# Mutating a nanobody against a DUF1292 protein

The starting design is a nanobody that rests on its target mainly through CDR3, helped by CDR2, CDR1 and the framework. The target is a DUF1292 domain-containing protein from Bacillales. All structures and binding changes here are computed predictions, not observations.

Target sequence: MNETYRETSGLTEAFGPDLILEDERGHEEHYRVVTEMEIDQQHYAVLRLHGDPDEEAFLFRVVPDGDGFIVEDVEDDDEWERAAEVYRQIVCRH

Starting nanobody, numbered sequentially rather than by an antibody scheme: QVQLVESGGGLVQAGDSLTLSCAASGRTISDYVMGWFRQHPGKEREFVASILRDGITTYYADSVKGRFTISRDDVKNMVYLQMNSLKPEDTAVYYCAAFSSSYRDDYYRLLAYWGQGTQVTVSS

Predicted complex (target, then binder):
């Protein structure tokens, strides 16, 4: 499906390309922002865990929240698959 | 909550060095990842450097690697940016930033706190 999308940089502009997120155990984890995109006015980010030998990428929804952002899982499979397809198109073009 | 005030900016010549300082108040910086950003005239703010809470792990934009060094002094509640071998393209307003994240069951909340900036001008 040809999605209307654009690459964006809102998280990277606000926090830099290296995000430090505290996991559910309180351990600090370093993510690299690989790609940000907007699909139908919804902001998504693809993050990769720094130093991960498997280079696993994680797709999150990014939502403005006052002076900051909420970064949350995309739990709906159809939403996830649409965003993942856009990411693959971006990667293919580069 | 945390308030940040940058200082140390000014007019310098290409090749000069300059140290920026960021004084934090209201809260200790020990709980924050600290960073420096800059904004060129008419452009969006861009990342320069960050330093993790461990005071050791640092990250730099490619354009400043090897020339700039970020450091922090959690006792004095200060963050520094040492800028060496300055170039005209380093001319910008430099901002200090503090970052926090908090985890909930299914999401992260990210917050950034910004200083008001200090001007650095590098003439050729």
């Amino acid at each position: 499906m040809n999605e209307t999308y654009r690459e964006t940089s809102g998280l990277t502009e606000a926090f830099g390309p290296d995000l430090i997120l505290e996991d559910e155990r309180g351990h600090e984890e370093h993510y690299r922002v690989v790609t940000e995109m907007e699909i139908d006015q919804q902001h998504y980010a693809v993050l990769r865990l720094h130093g991960d030998p498997d280079e696993e990428a994680f797709l999150f929804r990014v939502v403005p929240d006052g002076d900051g952002f909420i970064v949350e899982d995309v739990e709906d499979d159809d939403e996830w698959e649409r965003a993942a397809e856009v990411y693959r198109q971006i990667v293919c073009r580069h | 909550q945390v308030q940040l005030v940058e200082s140390g900016g000014g007019l310098v010549q290409a090749g000069d060095s300059l140290t920026l300082s960021c004084a934090a108040s209201g809260r200790t910086i020990s709980d924050y990842v600290m960073g420096w950003f800059r904004q060129h005239p008419g452009k969006e703010r861009e990342f320069v450097a960050s330093i993790l809470r461990d005071g050791i792990t640092t990250y730099y934009a490619d354009s400043v690697k090897g020339r700039f060094t970020i450091s922090r002094d959690d006792v004095k509640n200060m963050v520094y940016l040492q800028m060496n071998s300055l170039k005209p393209e380093d001319t910008a307003v430099y901002y200090c930033a503090a970052f926090s994240s908090s985890y909930r069951d299914d999401y992260y909340r990210l917050l950034a706190y910004w200083g008001q900036g200090t001007q650095v001008t590098v003439s050729s």

CDR3 touches the target's helix at Phe15 and its strands around Leu21 and Val71. CDR2 reaches the target's Glu28 and His30, while the framework covers target residues 13 to 17.

Each mutant is built on and compared with the reference, the best design so far. Mutated residues are the nanobody's; their contact partners are the target's.

## Asparagine in place of Ser101, leucine in place of Asp106, threonine in place of Tyr108

In CDR3, Ser101 hydrogen-bonds to the Ile20 and Glu22 backbone, and Asp106 lies near Glu75. Tyr108 rests on Leu21 and forms a backbone hydrogen bond with Val71. Does this mutant lose affinity?

Prediction: Yes, a great deal. No reliable placement on the target emerges, and the mutations' effects cannot be separated.

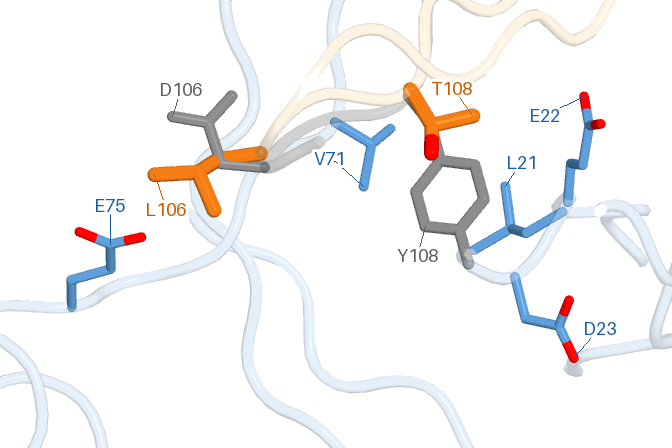
Threonine 108 and leucine 106 near the target's Leu21, Val71 and Glu75, with old side chains gray, new ones orange and target residues blue. Dashes in these pictures mark polar contacts in a single prediction; the description keeps to bonds found in a majority of the models.

## Histidine in place of Leu110

Leu110 in CDR3 sits against Phe15, Leu21 and Val71, its backbone hydrogen-bonded to that of Phe69. Is histidine harmful or helpful to the complex?

Prediction: Very harmful. The binding position becomes uncertain. A polar ring probably suits this hydrophobic patch poorly.

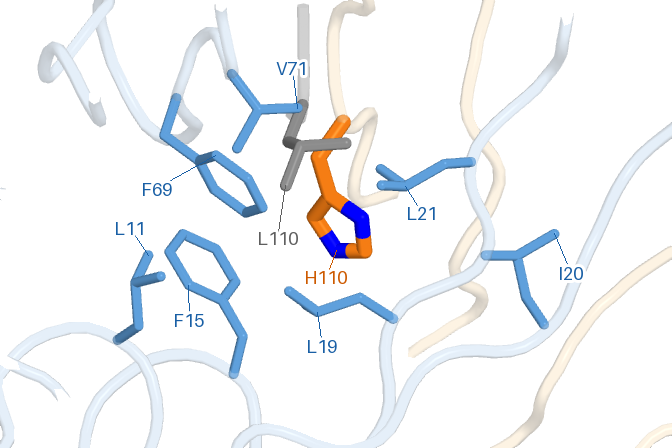
Histidine 110 with the target's Phe15, Leu21 and Val71.

## Arginine in place of Leu110

The same leucine, among the same nonpolar partners, gives way to a long, positive side chain. Is this mutant a weaker or stronger partner?

Prediction: Much weaker, it appears, again without a dependable arrangement. Although the target is acidic, this spot seems to need a nonpolar residue.

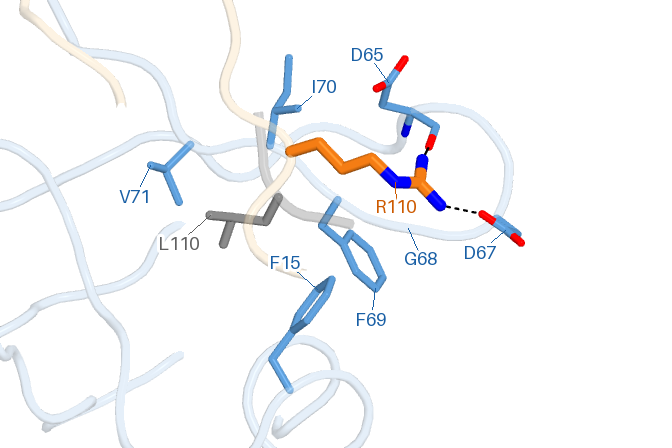
Arginine 110 with the target's Phe15, Asp65 and Val71.

## Glutamate in place of Leu111

Leu111 in CDR3 only grazes Phe15, Asp67 and Gly68. What would you expect glutamate to do to binding?

Prediction: Probably strengthen it, and this mutant becomes the reference. Glutamate merely brushes Phe15, so the contacts do not explain the gain.

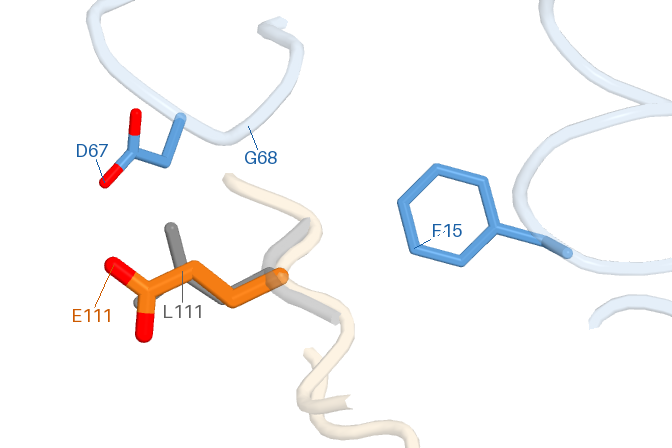
Glutamate 111 with the target's Phe15, Asp67 and Gly68.

## Glutamate in place of Ser101

Ser101 hydrogen-bonds to the strand backbone at Ile20 and Glu22. What happens to binding with glutamate here?

Prediction: It probably deteriorates sharply. No convincing complex is modelled. A longer, negative side chain may fit badly so close to Glu22.

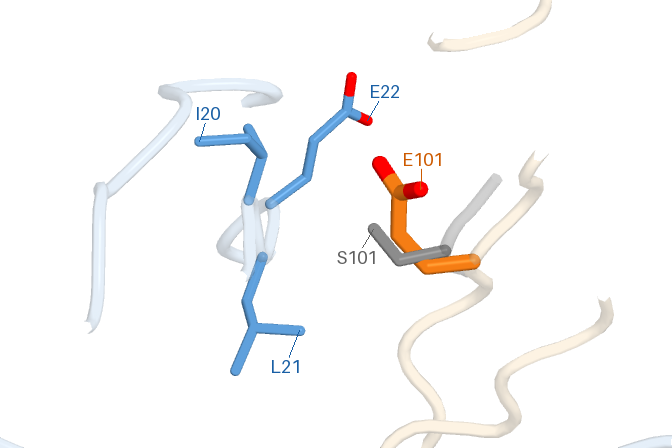
Glutamate 101 with the target's Ile20, Leu21 and Glu22.

## Phenylalanine in place of Arg53

Arg53 in CDR2 lies against Glu28 and forms a salt bridge with it. Is this mutant worse at binding than the reference?

Prediction: Yes, worse. The ring still touches Glu28 but cannot pair with its charge, which likely accounts for the loss.

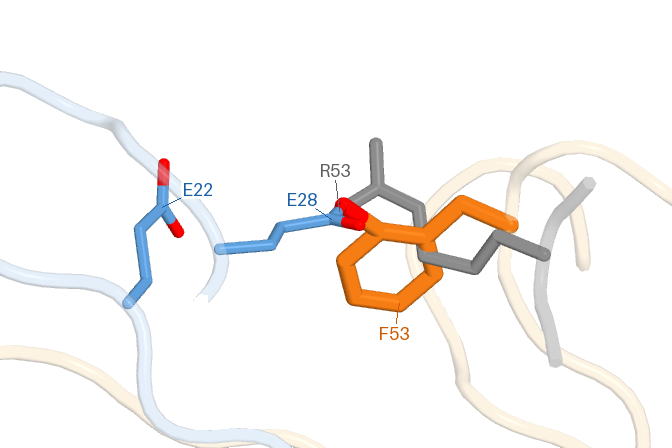
Phenylalanine 53 with the target's Glu22 and Glu28.

## Histidine in place of Phe99

Phe99 in CDR3 leans on Phe15 in the helix. Does the histidine mutant lose affinity?

Prediction: No, it gains a great deal and becomes the reference. Histidine keeps the Phe15 contact and adds a hydrogen bond to the Ala14 backbone. That bond plausibly outweighs the nanobody's lost contacts elsewhere: Tyr59 packing against His30, and Ser101 bonding to Ile20.

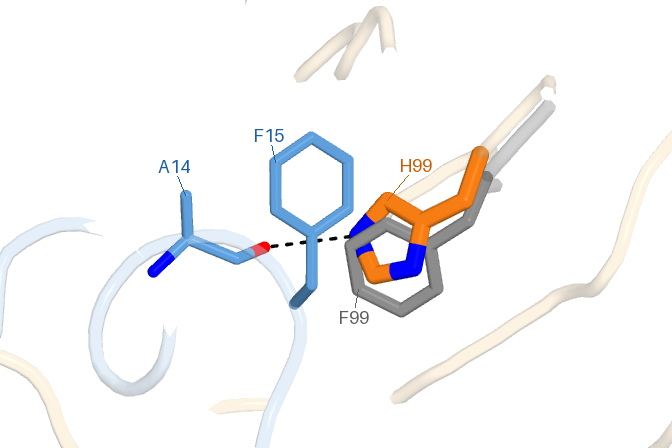
Histidine 99 with the target's Ala14 and Phe15.

## Histidine in place of Tyr59, aspartate in place of Ser101, isoleucine in place of Tyr107

Tyr59 in CDR2 touches Asp18 and hydrogen-bonds to His30. In CDR3, Ser101 bonds to the Glu22 backbone, and Tyr107 covers Ile70 and Glu72. Are these mutations harmful or helpful?

Prediction: Very harmful. Histidine touches both partners but lacks the hydrogen bond, while isoleucine keeps its contacts. Aspartate retains the backbone bond but brings negative charge beside Glu22. The missing bond and the repulsion may both contribute.

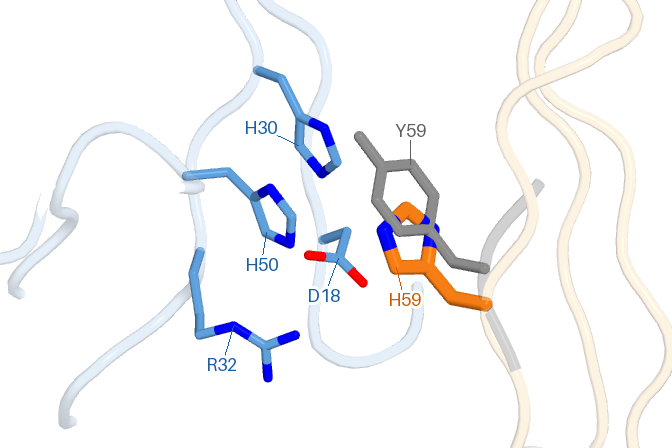
Histidine 59 with the target's Asp18, His30 and His50.

## Glycine in place of Ala112

Ala112 in CDR3 sets its methyl group against Phe15. Is the glycine mutant a weaker or stronger partner?

Prediction: Weaker, it appears. Glycine hardly reaches Phe15, suggesting that even this small nonpolar contact matters.

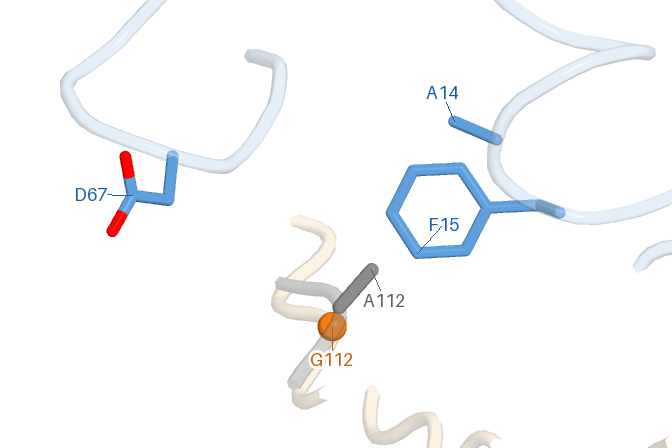
Glycine 112 with the target's Ala14, Phe15 and Asp67.

## Valine in place of His99

His99 touches Phe15 and hydrogen-bonds to the Ala14 backbone. What would you expect valine to do to binding?

Prediction: Probably weaken it greatly. Valine still meets Phe15 but, like phenylalanine, cannot supply the bond. This supports the idea that histidine's advantage is its polar ring.

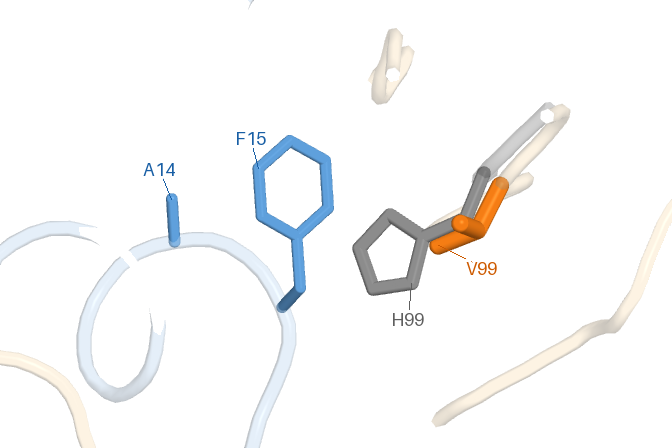
Valine 99 with the target's Ala14 and Phe15.

## Alanine in place of Leu52, methionine in place of Tyr107, lysine in place of Arg109

Leu52 in CDR2 rests on Ile20. In CDR3, Tyr107 covers Ile70 and Glu72, and Arg109 holds Asp65 through a salt bridge and a hydrogen bond to its backbone. What happens to binding?

Prediction: It probably improves, and all three mutations enter the reference. Alanine makes only faint contact, and methionine keeps both partners. Lysine drops the hydrogen bond, keeps the salt bridge and adds contact with Ile70. The nanobody's Thr57 and Tyr59 now lie against His30, and its Tyr108 against Val71. The fit may be closer overall, but no single mutation can be credited.

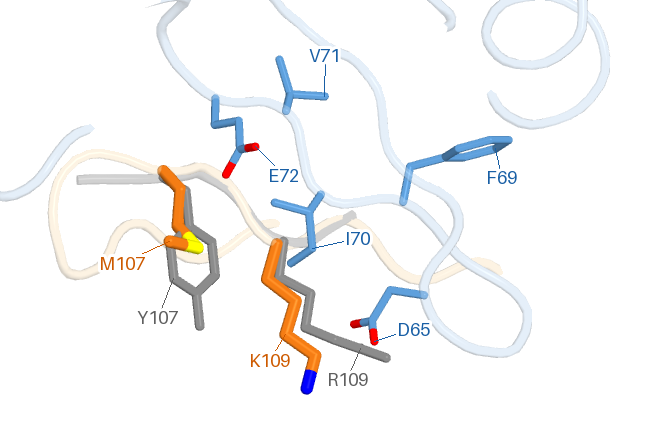
Methionine 107 and lysine 109 with the target's Asp65, Ile70 and Glu72.

## Isoleucine in place of Asp106

Asp106 in CDR3 sits near Glu75, another negative residue. Is this mutant worse at binding than the reference?

Prediction: Yes, worse. Isoleucine removes the like-charge pairing and touches Glu75, but the nanobody's Tyr108 loses its packing against Val71. Aspartate may help shape the loop, though the contacts leave that open.

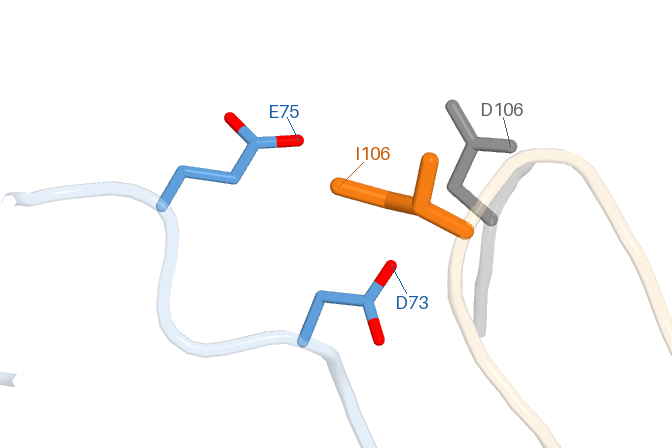
Isoleucine 106 with the target's Asp73 and Glu75.

## Phenylalanine in place of Ser101

Ser101 now touches Leu21 and bonds to the Glu22 backbone. Does this mutant lose affinity?

Prediction: Yes, affinity is lost. The ring reaches Phe15, Leu19, Ile20 and Leu21, but the hydrogen bond disappears, and the nanobody's Leu110 loses contact with Leu19. Extra bulk seems a poor exchange for a small polar fit.

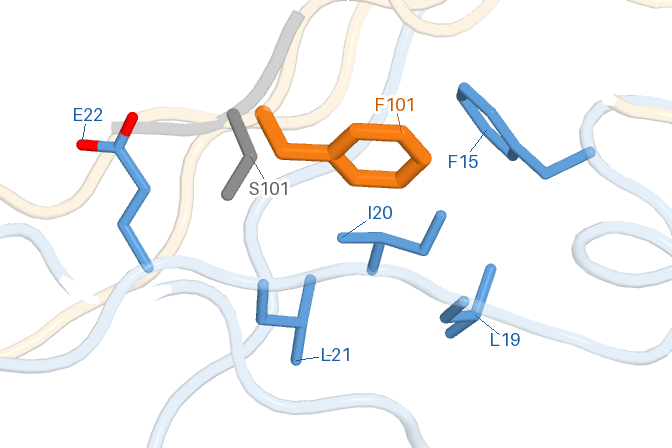
Phenylalanine 101 with the target's Phe15 and Leu19 through Glu22.

## Lysine in place of Arg53, serine in place of Thr57, leucine in place of Tyr108

In CDR2, Arg53 now forms salt bridges with Glu22 and Glu28, and Thr57 touches His30. Tyr108 in CDR3 lies against Leu21 and Val71. Are these mutations harmful or helpful?

Prediction: Very harmful. Lysine bridges only to Glu28, and serine has no lasting contact. Leucine touches Leu21 and Glu22 and keeps the backbone bond to Val71, but no longer packs there. Any of these losses could contribute.

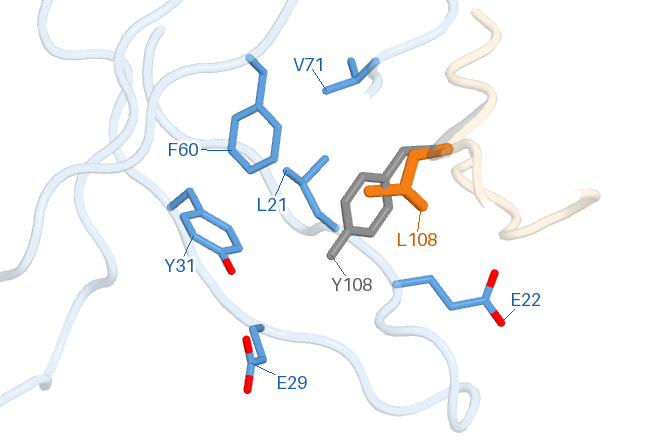
Leucine 108 with the target's Leu21, Glu22 and Val71.

## Histidine in place of Ala52, phenylalanine in place of Met107, leucine in place of Ala112

Ala52 skims Ile20, Glu28 and His30. Met107 covers Ile70 and Glu72, and Ala112 touches Phe15. Is this mutant a weaker or stronger partner?

Prediction: Much weaker, it appears. Histidine rests on Ile20, phenylalanine keeps both partners, and leucine adds Ala14. However, the nanobody's framework stops packing against Glu13, and its Thr57 leaves His30. The larger side chains may together shift how it sits.

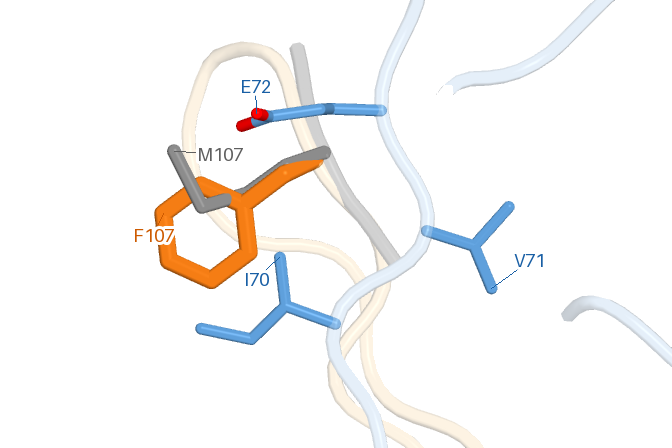
Phenylalanine 107 with the target's Ile70, Val71 and Glu72.

## Threonine in place of Ser101, glycine in place of Ser102, threonine in place of Tyr108

In CDR3, Ser101 touches Leu21 and bonds to the Glu22 backbone, Ser102 brushes Glu22, and Tyr108 lies against Leu21 and Val71. What would you expect these mutations to do to binding?

Prediction: Probably weaken it. Threonine 101 touches Leu21 and Glu22 without the hydrogen bond, and glycine still only brushes Glu22. Threonine 108 keeps its backbone bond but loses packing against Val71. Both losses are plausible causes.

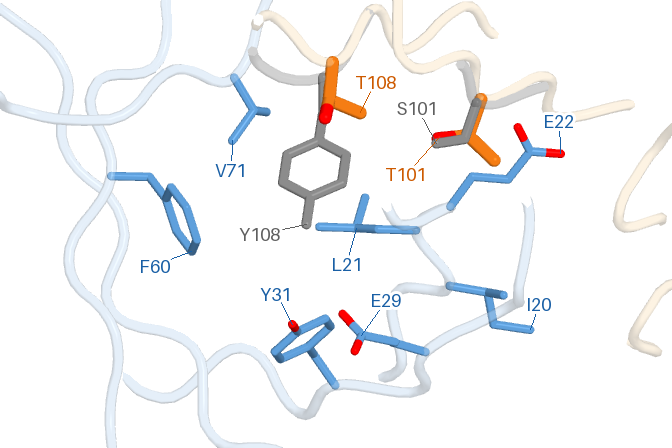
Threonines 101 and 108 with the target's Leu21, Glu22 and Val71.

## The final design and what the target wants

The best design carries alanine in place of Leu52, histidine in place of Phe99, methionine in place of Tyr107, lysine in place of Arg109 and glutamate in place of Leu111. It is predicted to bind far better than the start, with a confidently modelled interface.

Final nanobody: QVQLVESGGGLVQAGDSLTLSCAASGRTISDYVMGWFRQHPGKEREFVASIARDGITTYYADSVKGRFTISRDDVKNMVYLQMNSLKPEDTAVYYCAAHSSSYRDDMYKLEAYWGQGTQVTVSS

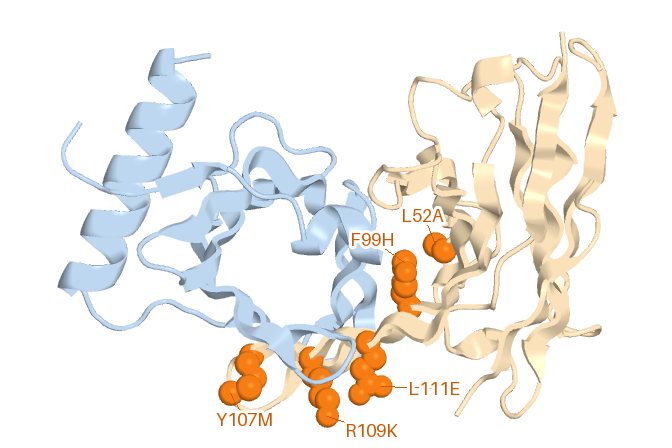
The final complex, with the target pale blue, the nanobody pale orange and mutated side chains as orange spheres.

The predictions favor a nonpolar center on the target's Phe15, Leu21 and Val71, supplied by the nanobody's Leu110 and small Ala112. Around it, they favor hydrogen bonds to the target's backbone: His99 to Ala14, Ser101 to Glu22, and the main chain of positions 108 and 110 to Val71 and Phe69.

At the edges, they favor the nanobody's Arg53 facing the target's Glu22 and Glu28, and they retain Asp106 and Glu111 for reasons that remain unclear. Support for its Ala52, Thr57, Tyr59, Met107, Tyr108 and positive Lys109 comes only from combined mutations.

In the nanobody, the predictions argue against polar or charged residues at 110, acidic or bulky ones at 101, purely nonpolar ones at 53, 99 or 106, and glycine at 112.